# Tuning a minibinder against CD209 antigen-like protein A

The target is CD209 antigen-like protein A from Percomorphaceae, possibly a single domain of it.

Target sequence: MAGKLCPEGWKRFGCSCYFKSTKQKSWYESKKDCENRGSDLVIINSKEEQKIVSELSKNGVSWIGLWTKQPDSGETNQWKWVDGSTLTQDFWATGEPQYSGYSSAAYCDQHGRWRREYLYNSKNWICEKKISCFL

Starting binder, 84 residues: PPSPRVRRLRAQLPRRADRAMDRIMRLEERAERRGGGLAEALAALIARLARVMQKAKKADEPTEAQLLRFIRALERIVRELRKL

Co-folded model of the target and the binder:
Amino acid sequence: MAGKLCPEGWKRFGCSCYFKSTKQKSWYESKKDCENRGSDLVIINSKEEQKIVSELSKNGVSWIGLWTKQPDSGETNQWKWVDGSTLTQDFWATGEPQYSGYSSAAYCDQHGRWRREYLYNSKNWICEKKISCFL
Amino acid sequence: PPSPRVRRLRAQLPRRADRAMDRIMRLEERAERRGGGLAEALAALIARLARVMQKAKKADEPTEAQLLRFIRALERIVRELRKL
Repeated sequence: MAGKLCPEGWKRFGCSCYFKSTKQKSWYESKKDCENRGSDLVIINSKEEQKIVSELSKNGVSWIGLWTKQPDSGETNQWKWVDGSTLTQDFWATGEPQYSGYSSAAYCDQHGRWRREYLYNSKNWICEKKISCFL
Repeated sequence: PPSPRVRRLRAQLPRRADRAMDRIMRLEERAERRGGGLAEALAALIARLARVMQKAKKADEPTEAQLLRFIRALERIVRELRKL
């Protein structure tokens, strides 16, 4: 079925294509790069998808599409995916996410666990693009 | 050991950067609707913000003078964002 090809240089898994950057950018710059490629930062909804992202992150810790705004006083961070959906299953490292009082995003570390970091720090990133599985 | 003033100045950097990024993200929503020069101006400011914070992160035991320069750079970015 020839209609299931990913763009050149992207890795296919299921009905999605994944791009791992070779450069490092802030979370927002990484998000804009994914958007310019017709995609967005990766959203992880399953253990299987987490395994793919973990493998891609071994050669450079990578921003994922999970972030939170600075919480109001006395509140905890409310983490959401870039498509607005709520966090259901997570893969946080022990002790994460630490409270920062600032807007933050998640990245996948070299061991496949999520960690919180400030939006302006530079990291590799992973984009995800859905493809048609039946064309 | 860093003085209390150096510690206070260093603590300001992430807070100021976060405020700038929050405003950038709100303006970016408007830029996608309008297009034109706003998107380009925001991209330049994002790159400047990232560069300031990367330099601040790399600075080992920064002096008060270095910290004030980083703070002023962030303030200039916020001032530019206010004009947009």

Nothing here is measured in a lab: every structure and every outcome is a computed prediction.

## 1. Mutant I24K

The starting binder is the first template, meaning the best design so far. It has no reliable placement on the target, so I24, in its helix 1, has no known partner. I24K is predicted to make the binder less sticky toward the target. Placement stays uncertain, leaving no contacts to explain why.

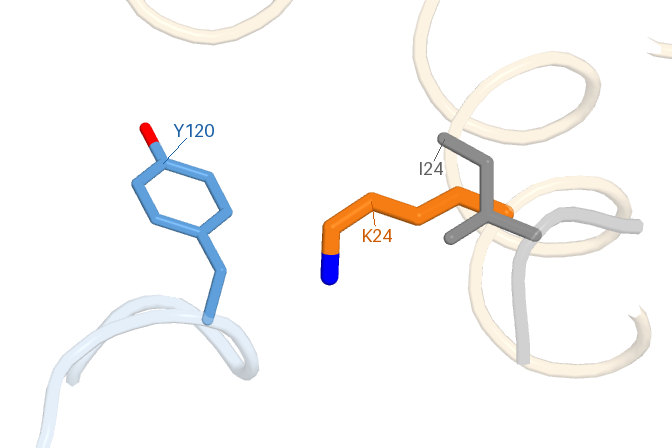
I24K near target Y120, with the old side chain gray, the new one orange and the target's residues blue. The close-ups each come from a single predicted structure, whose polar contacts are dashed; the discussion ignores those that don't recur across predictions.

## 2. Mutant P14L/A17V/D18I/D22L

These mutations make helix 1 more hydrophobic, at positions with no established contacts. The resulting complex is likely looser than the template's. Added nonpolar surface does not settle the binder anywhere, and the mutant is dropped.

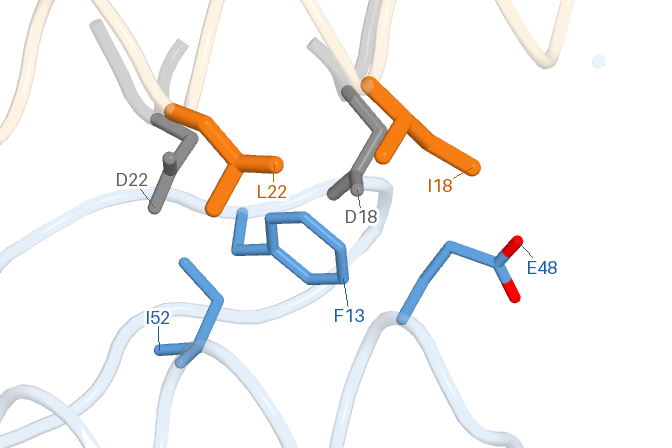
D18I and D22L, shown with target F13, E48 and I52.

## 3. Mutant A11V/P14L/D18Y/M21G

Helix 1 gains an aromatic ring at 18 and loses its side chain at 21, again with no known partners. A11V/P14L/D18Y/M21G is expected to lower affinity. Glycine can weaken a helix, but with docking still unresolved the cause is unknown.

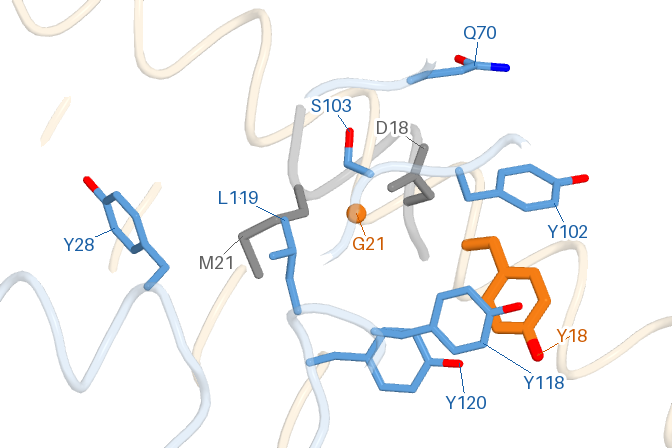
D18Y and M21G among target residues including Y28, Y102, S103 and Y120.

## 4. Mutant M21F/D22E/M25I/A50N

Alongside the helix 1 mutations, A50N puts a polar amide in helix 2. None of the old residues has a dependable contact. Interaction with the target is predicted to be disfavoured. No clear binding mode emerges to suggest a reason, and the template stays.

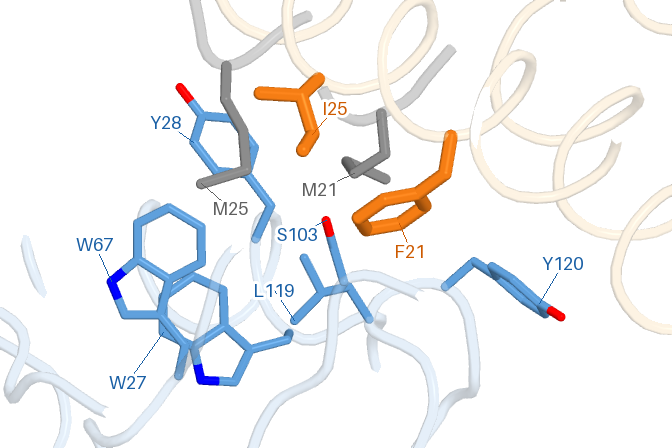
M21F and M25I among target residues including Y28, W67, L119 and Y120.

## 5. Mutant E28V/E32D/M53Q

One helix 1 acid is removed, another is shortened, and M53 in helix 2 turns polar. Their partners are likewise unknown. With E28V/E32D/M53Q, the binder is expected to bind less tightly. It too lacks a trustworthy orientation, so the loss goes unexplained.

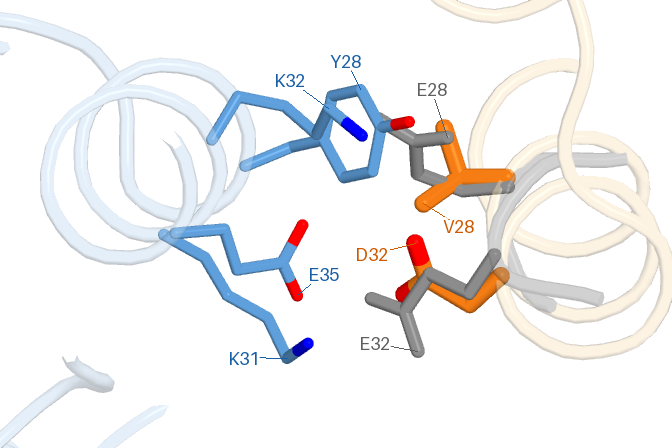
E28V and E32D beside target Y28, K31, K32 and E35.

## 6. Mutant A50V

A50, in helix 2 of the still unplaced template, grows into a branched valine. The mutant is predicted to bind far more strongly than the template. The binder now docks, with V50 against target S26, E29 and Y120. A compact hydrophobic group probably fills space beside the tyrosine ring that alanine cannot reach. A50V becomes the template.

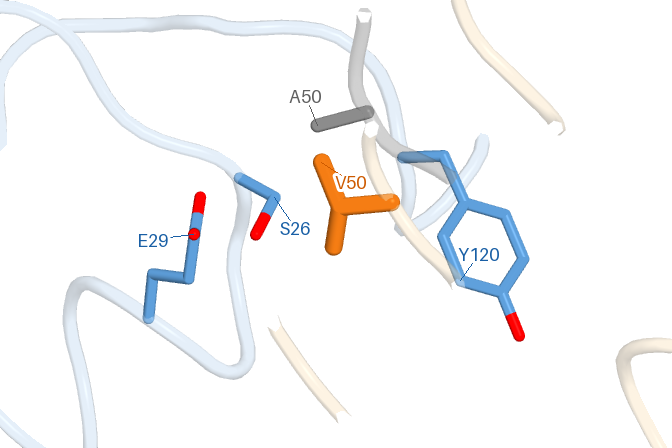
A50V with target S26, E29 and Y120.

## 7. Mutant L49F

The binder's neighbouring L49 rests against target Y120. In the prediction, L49F renders the binder far less sticky. The defined binding mode disappears. Aromatic rings often pair well, but this site seems to need leucine's shape, and a rigid phenyl ring may not fit. L49 stays.

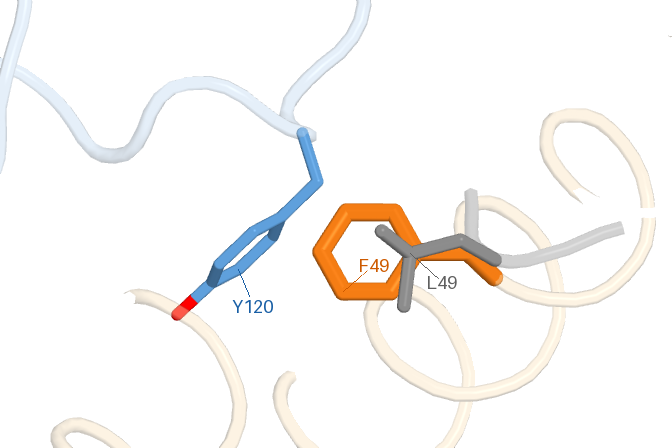
L49F beside target Y120.

## 8. Mutant D18P

D18, in helix 1, lies against target Y102 and S103 and hydrogen-bonds to the S103 backbone. The complex bearing D18P is likely much tighter than the template's.

The binder shifts, and P18 nestles against target Y102, Y118 and Y120. Binder M21 reaches target L119, and binder D22 reaches Q70 and Y102. Meanwhile binder P14 leaves target Y102, and V50 leaves S26 and E29. Proline often packs well on aromatic rings and can bend a helix, so the gain may reflect the whole rearrangement. This is the new template.

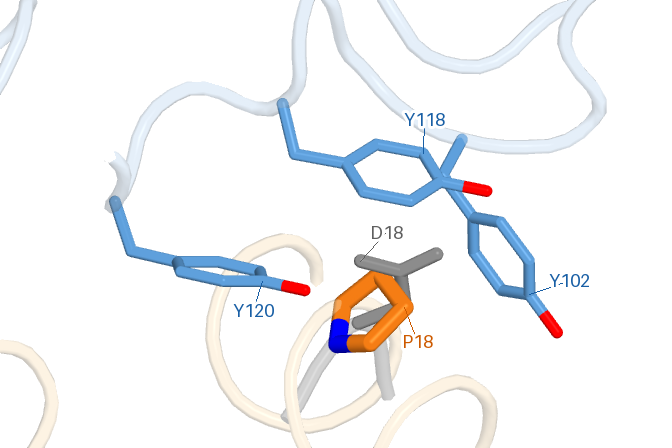
D18P with target Y102, Y118 and Y120.

## 9. Mutant P14M/P18D/M21L/I46T

In the template, P14 has no steady partner and P18 sits among the target's tyrosines. Binder M21 touches target Y28, L119 and Y120, while I46, in helix 2, touches Y28 and E29. P14M/P18D/M21L/I46T is expected to raise affinity.

M14 now covers target Y102 and Y118, and the restored D18 hydrogen-bonds to the S103 side chain and backbone. L21 keeps only Y28, and T46 keeps isoleucine's partners. Binder D22 trades target Q70, Y102 and S103 for a salt bridge to K69. Binder I24 reaches target Y28, and E28 reaches K32.

Methionine may take over proline's packing role, leaving position 18 free for polar bonds, though no mutation is tested alone. All are carried forward.

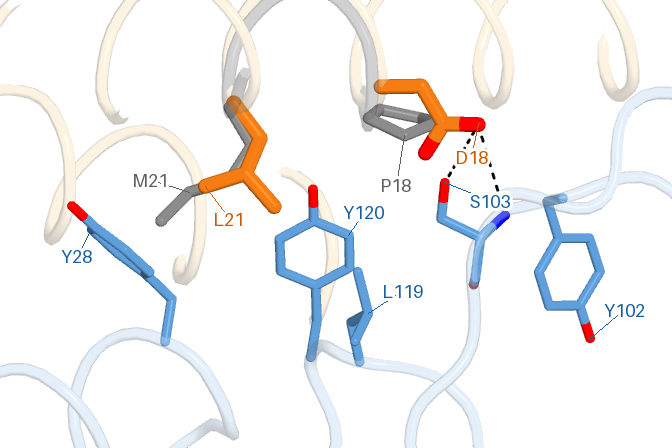
P18D and M21L with target Y28, Y102, S103, L119 and Y120.

## 10. Mutant E28D/L38H/A59I

Binder E28 leans on target K32 and forms a salt bridge with it, whereas loop residues L38 and A59 have no lasting target contact. Interaction is predicted to be favoured in this mutant.

D28 retains K32 and adds a hydrogen bond to target Y28, while H38 and I59 stay out of the interface. The shorter acid may be better placed to serve both partners, but the loop mutations could also contribute. The mutant becomes the template.

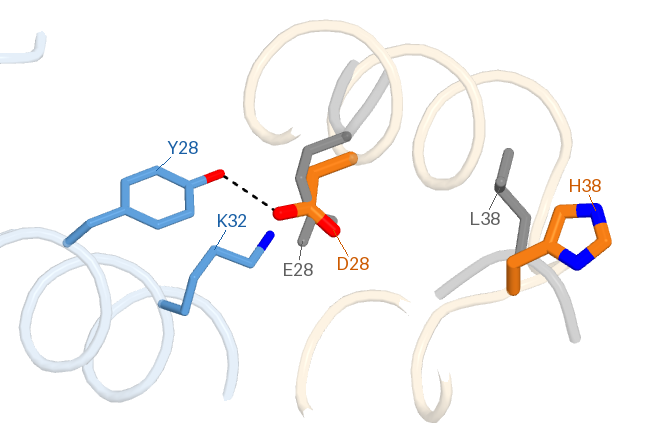
E28D and L38H, with target Y28 and K32 drawn.

## 11. Mutant A47E

A47, in helix 2, only grazes target E29. With A47E, the binder is expected to bind about as tightly as before. E47 also just brushes E29, so the acids probably stay too far apart to repel much. The template keeps alanine.

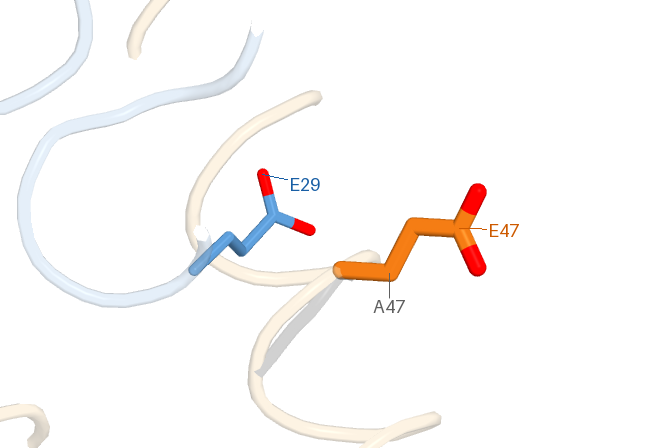
A47E near target E29.

## 12. Mutant L21F/I24L/D28E/E32D

Binder L21 and I24 pack against target Y28, D28 bonds to Y28 and K32, and E32 pairs with K32 near the like-charged target E35. The mutant is predicted to bind far less strongly than the template.

F21 moves to target Y120, and L24 hardly reaches Y28. E28 keeps its salt bridge and touches Y28 without the hydrogen bond, while D32 loses steady contact. Binder T46 gains Y28. Each swap preserves chemical class, yet together they appear to spoil the fit around target Y28 and K32. None is kept.

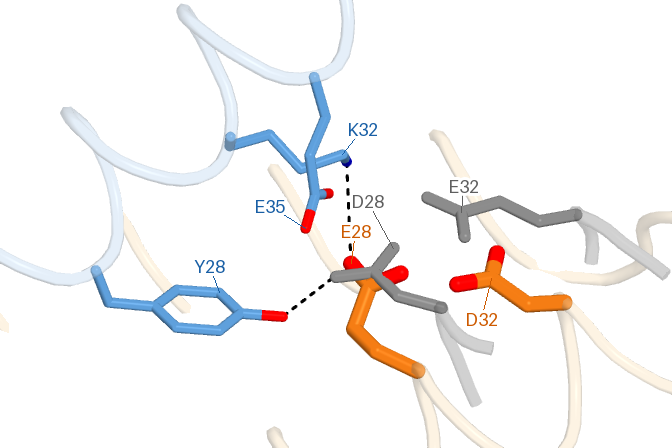
D28E and E32D with target Y28, K32 and E35.

## 13. Mutant L21M/A47K/L49I

Binder L21 contacts target Y28, A47 skims E29, and L49 contacts Y120. L21M/A47K/L49I is predicted to leave the binder much less sticky.

M21 touches both Y28 and Y120, but I49 nearly loses Y120, and K47 forms no salt bridge with E29. Binder I24 and D28 lose their packing and hydrogen bond, respectively, to target Y28, and the E32 bridge to target K32 breaks. Together with L49F, this suggests that shape matters at 49, although the other mutations may share the blame. The template stands.

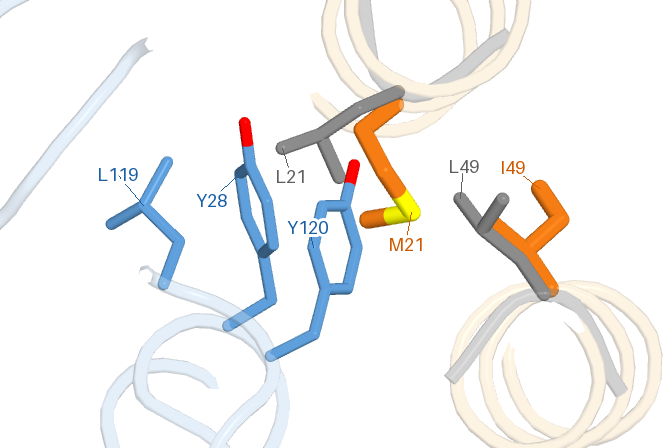
L21M and L49I with target Y28, L119 and Y120.

## 14. Mutant D18E/D28G/E32Q/A47Q

Binder D18 hydrogen-bonds to target S103, D28 and E32 both pair with target K32, and A47 sits at the margin by E29. This mutant's complex is likely looser than the template's.

E18 still bonds to S103 and extends to target Q70 and Y102. However, G28 and Q32 scarcely touch the target, and Q47 stays marginal. Losing the acids around K32 plausibly outweighs any gain at 18. The mutant is set aside.

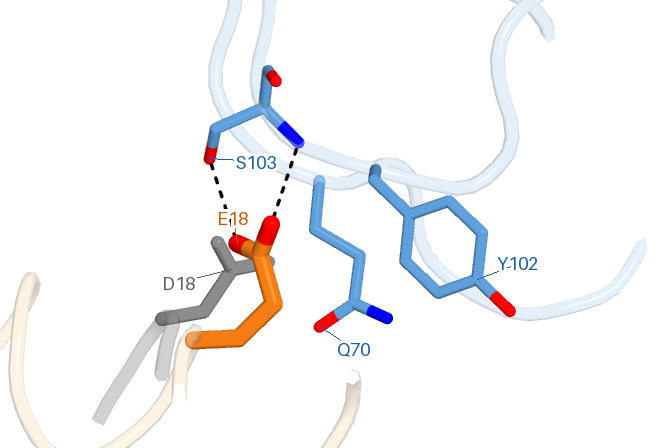
D18E with target Q70, Y102 and S103.

## 15. Mutant A17L/D22A/I24A/E32Q

In helix 1, A17 packs against target Y120 and I24 against Y28, while D22 and E32 form salt bridges to target K69 and K32. A17L/D22A/I24A/E32Q is expected to lower affinity sharply.

The binder no longer docks reliably. Removing charge pairs, trimming the contact with Y28 and crowding Y120 could each contribute, and their effects cannot be separated. The template is unchanged.

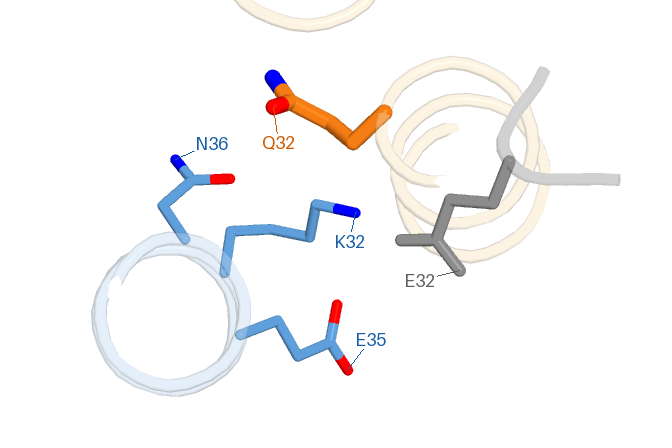
E32Q, laid onto the template's pose, with target K32, E35 and N36.

## 16. Mutant R10Q

R10, early in helix 1, makes no consistent contact with the target. Under R10Q, the interaction is predicted to be essentially unaffected. Q10 finds no partner either, so this charge seems to matter little at the interface. Arginine is retained.

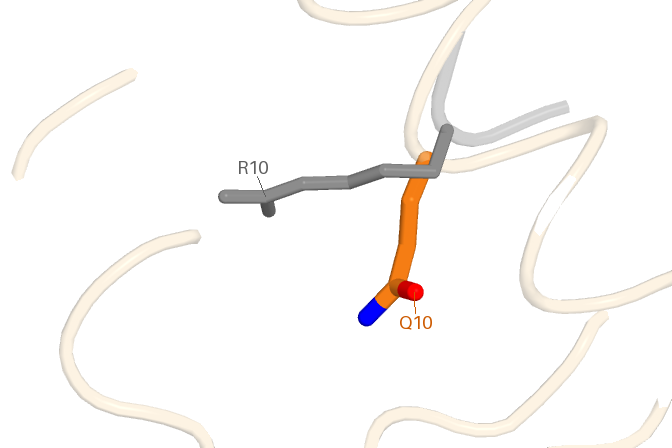
R10Q, with no target residue close enough to draw.

## 17. Mutant V50K

Binder V50 sits against target S26, E29 and Y120. With V50K, the binder is expected to bind far less tightly. K50 keeps S26 and E29 and even forms a salt bridge with E29, but gives up Y120. An exposed charge pair is probably poor compensation for nonpolar packing against that ring. Valine stays.

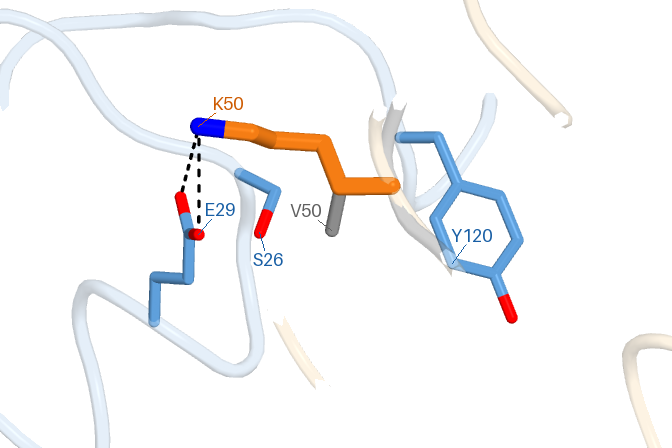
V50K with target S26, E29 and Y120.

## 18. Mutant E29R/E32K/V50D/K57R

The binder's own E29 has no stable partner, and its E32 pairs with target K32. In helix 2, V50 touches target S26, E29 and Y120, and K57 lies against Y118. The mutant is predicted to bind less strongly than the template.

R29 remains unpaired, R57 keeps Y118, and binder T46 gains target Y28. The new lysine at 32 bridges to target E35 but faces the target's own K32. D50 hydrogen-bonds to S26, yet loses Y120 and sits near the acidic target E29. Repulsion and lost packing may outweigh the new bonds. The mutant is not adopted.

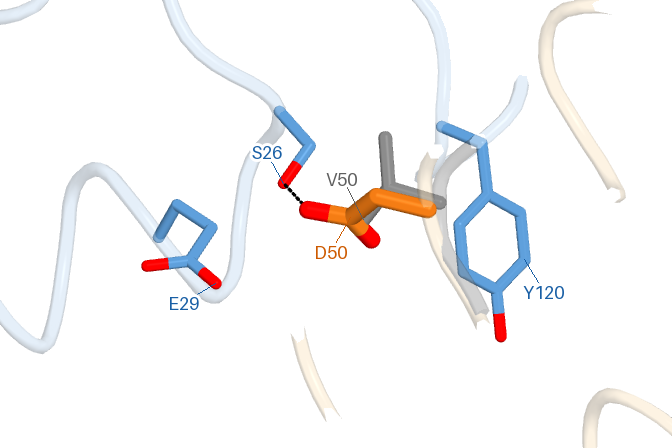
V50D with target S26, E29 and Y120.

## 19. Mutant A47G

This mutation removes the methyl group of binder A47, which lightly touches target E29. A47G is predicted to make the binder neither more nor less sticky. G47 is just as peripheral, which suggests, as A47E does, that this side chain contributes little. The template is kept.

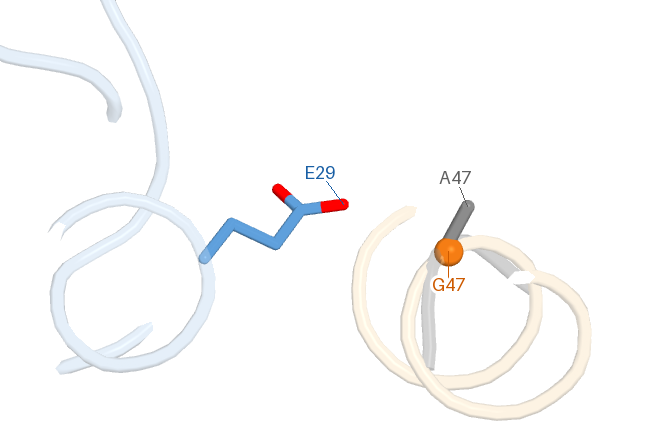
A47G near target E29.

## The final design

The best design is mutant 10, which carries P14M/M21L/E28D/L38H/I46T/A50V/A59I relative to the start. It has a confidently modelled interface and is predicted to bind far better than the starting binder.

Final sequence: PPSPRVRRLRAQLMRRADRALDRIMRLDERAERRGGGHAEALAALTARLVRVMQKAKKIDEPTEAQLLRFIRALERIVRELRKL

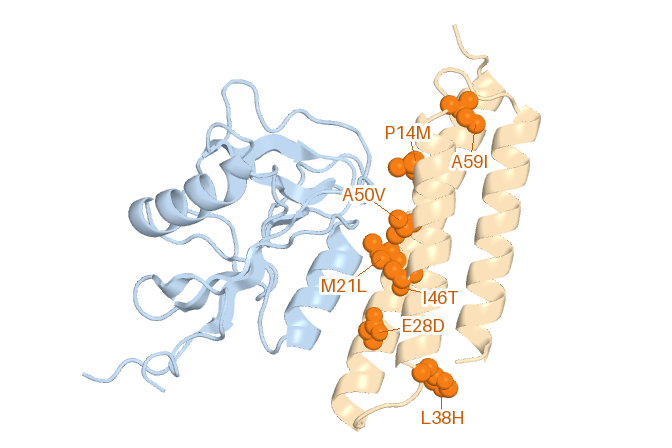
The final complex, with the target pale blue, the binder pale orange and the side chains that differ from the start as orange spheres.

## What the predictions favour against this target

The predictions favour closely fitted nonpolar side chains on the target's tyrosines. Target Y120 is covered by binder A17, L49, V50 and M53, with valine at 50 and leucine at 49 best supported by single mutations. Binder L21, I24 and M25 cover target Y28, and M25 also reaches W67. Binder M14 spans target Y102 and Y118, and M53 and K57 also lie against Y118.

Around this packing, the predictions favour acids: binder D28 for target Y28 and K32, E32 for K32, and D22 for K69. Binder D18 hydrogen-bonds to target S103, though proline suits position 18 in a shifted arrangement. These preferences rest mostly on combined mutations. Binder Q54, never varied, hydrogen-bonds to target S122 and the Y120 backbone.

Binder positions 10 and 47 appear tolerant. The predictions argue against a charge at 50, a different shape at 49, and removing or shortening the acids that reach target K32 from position 32. Above all, they discourage trading packing against Y120 for a new polar bond.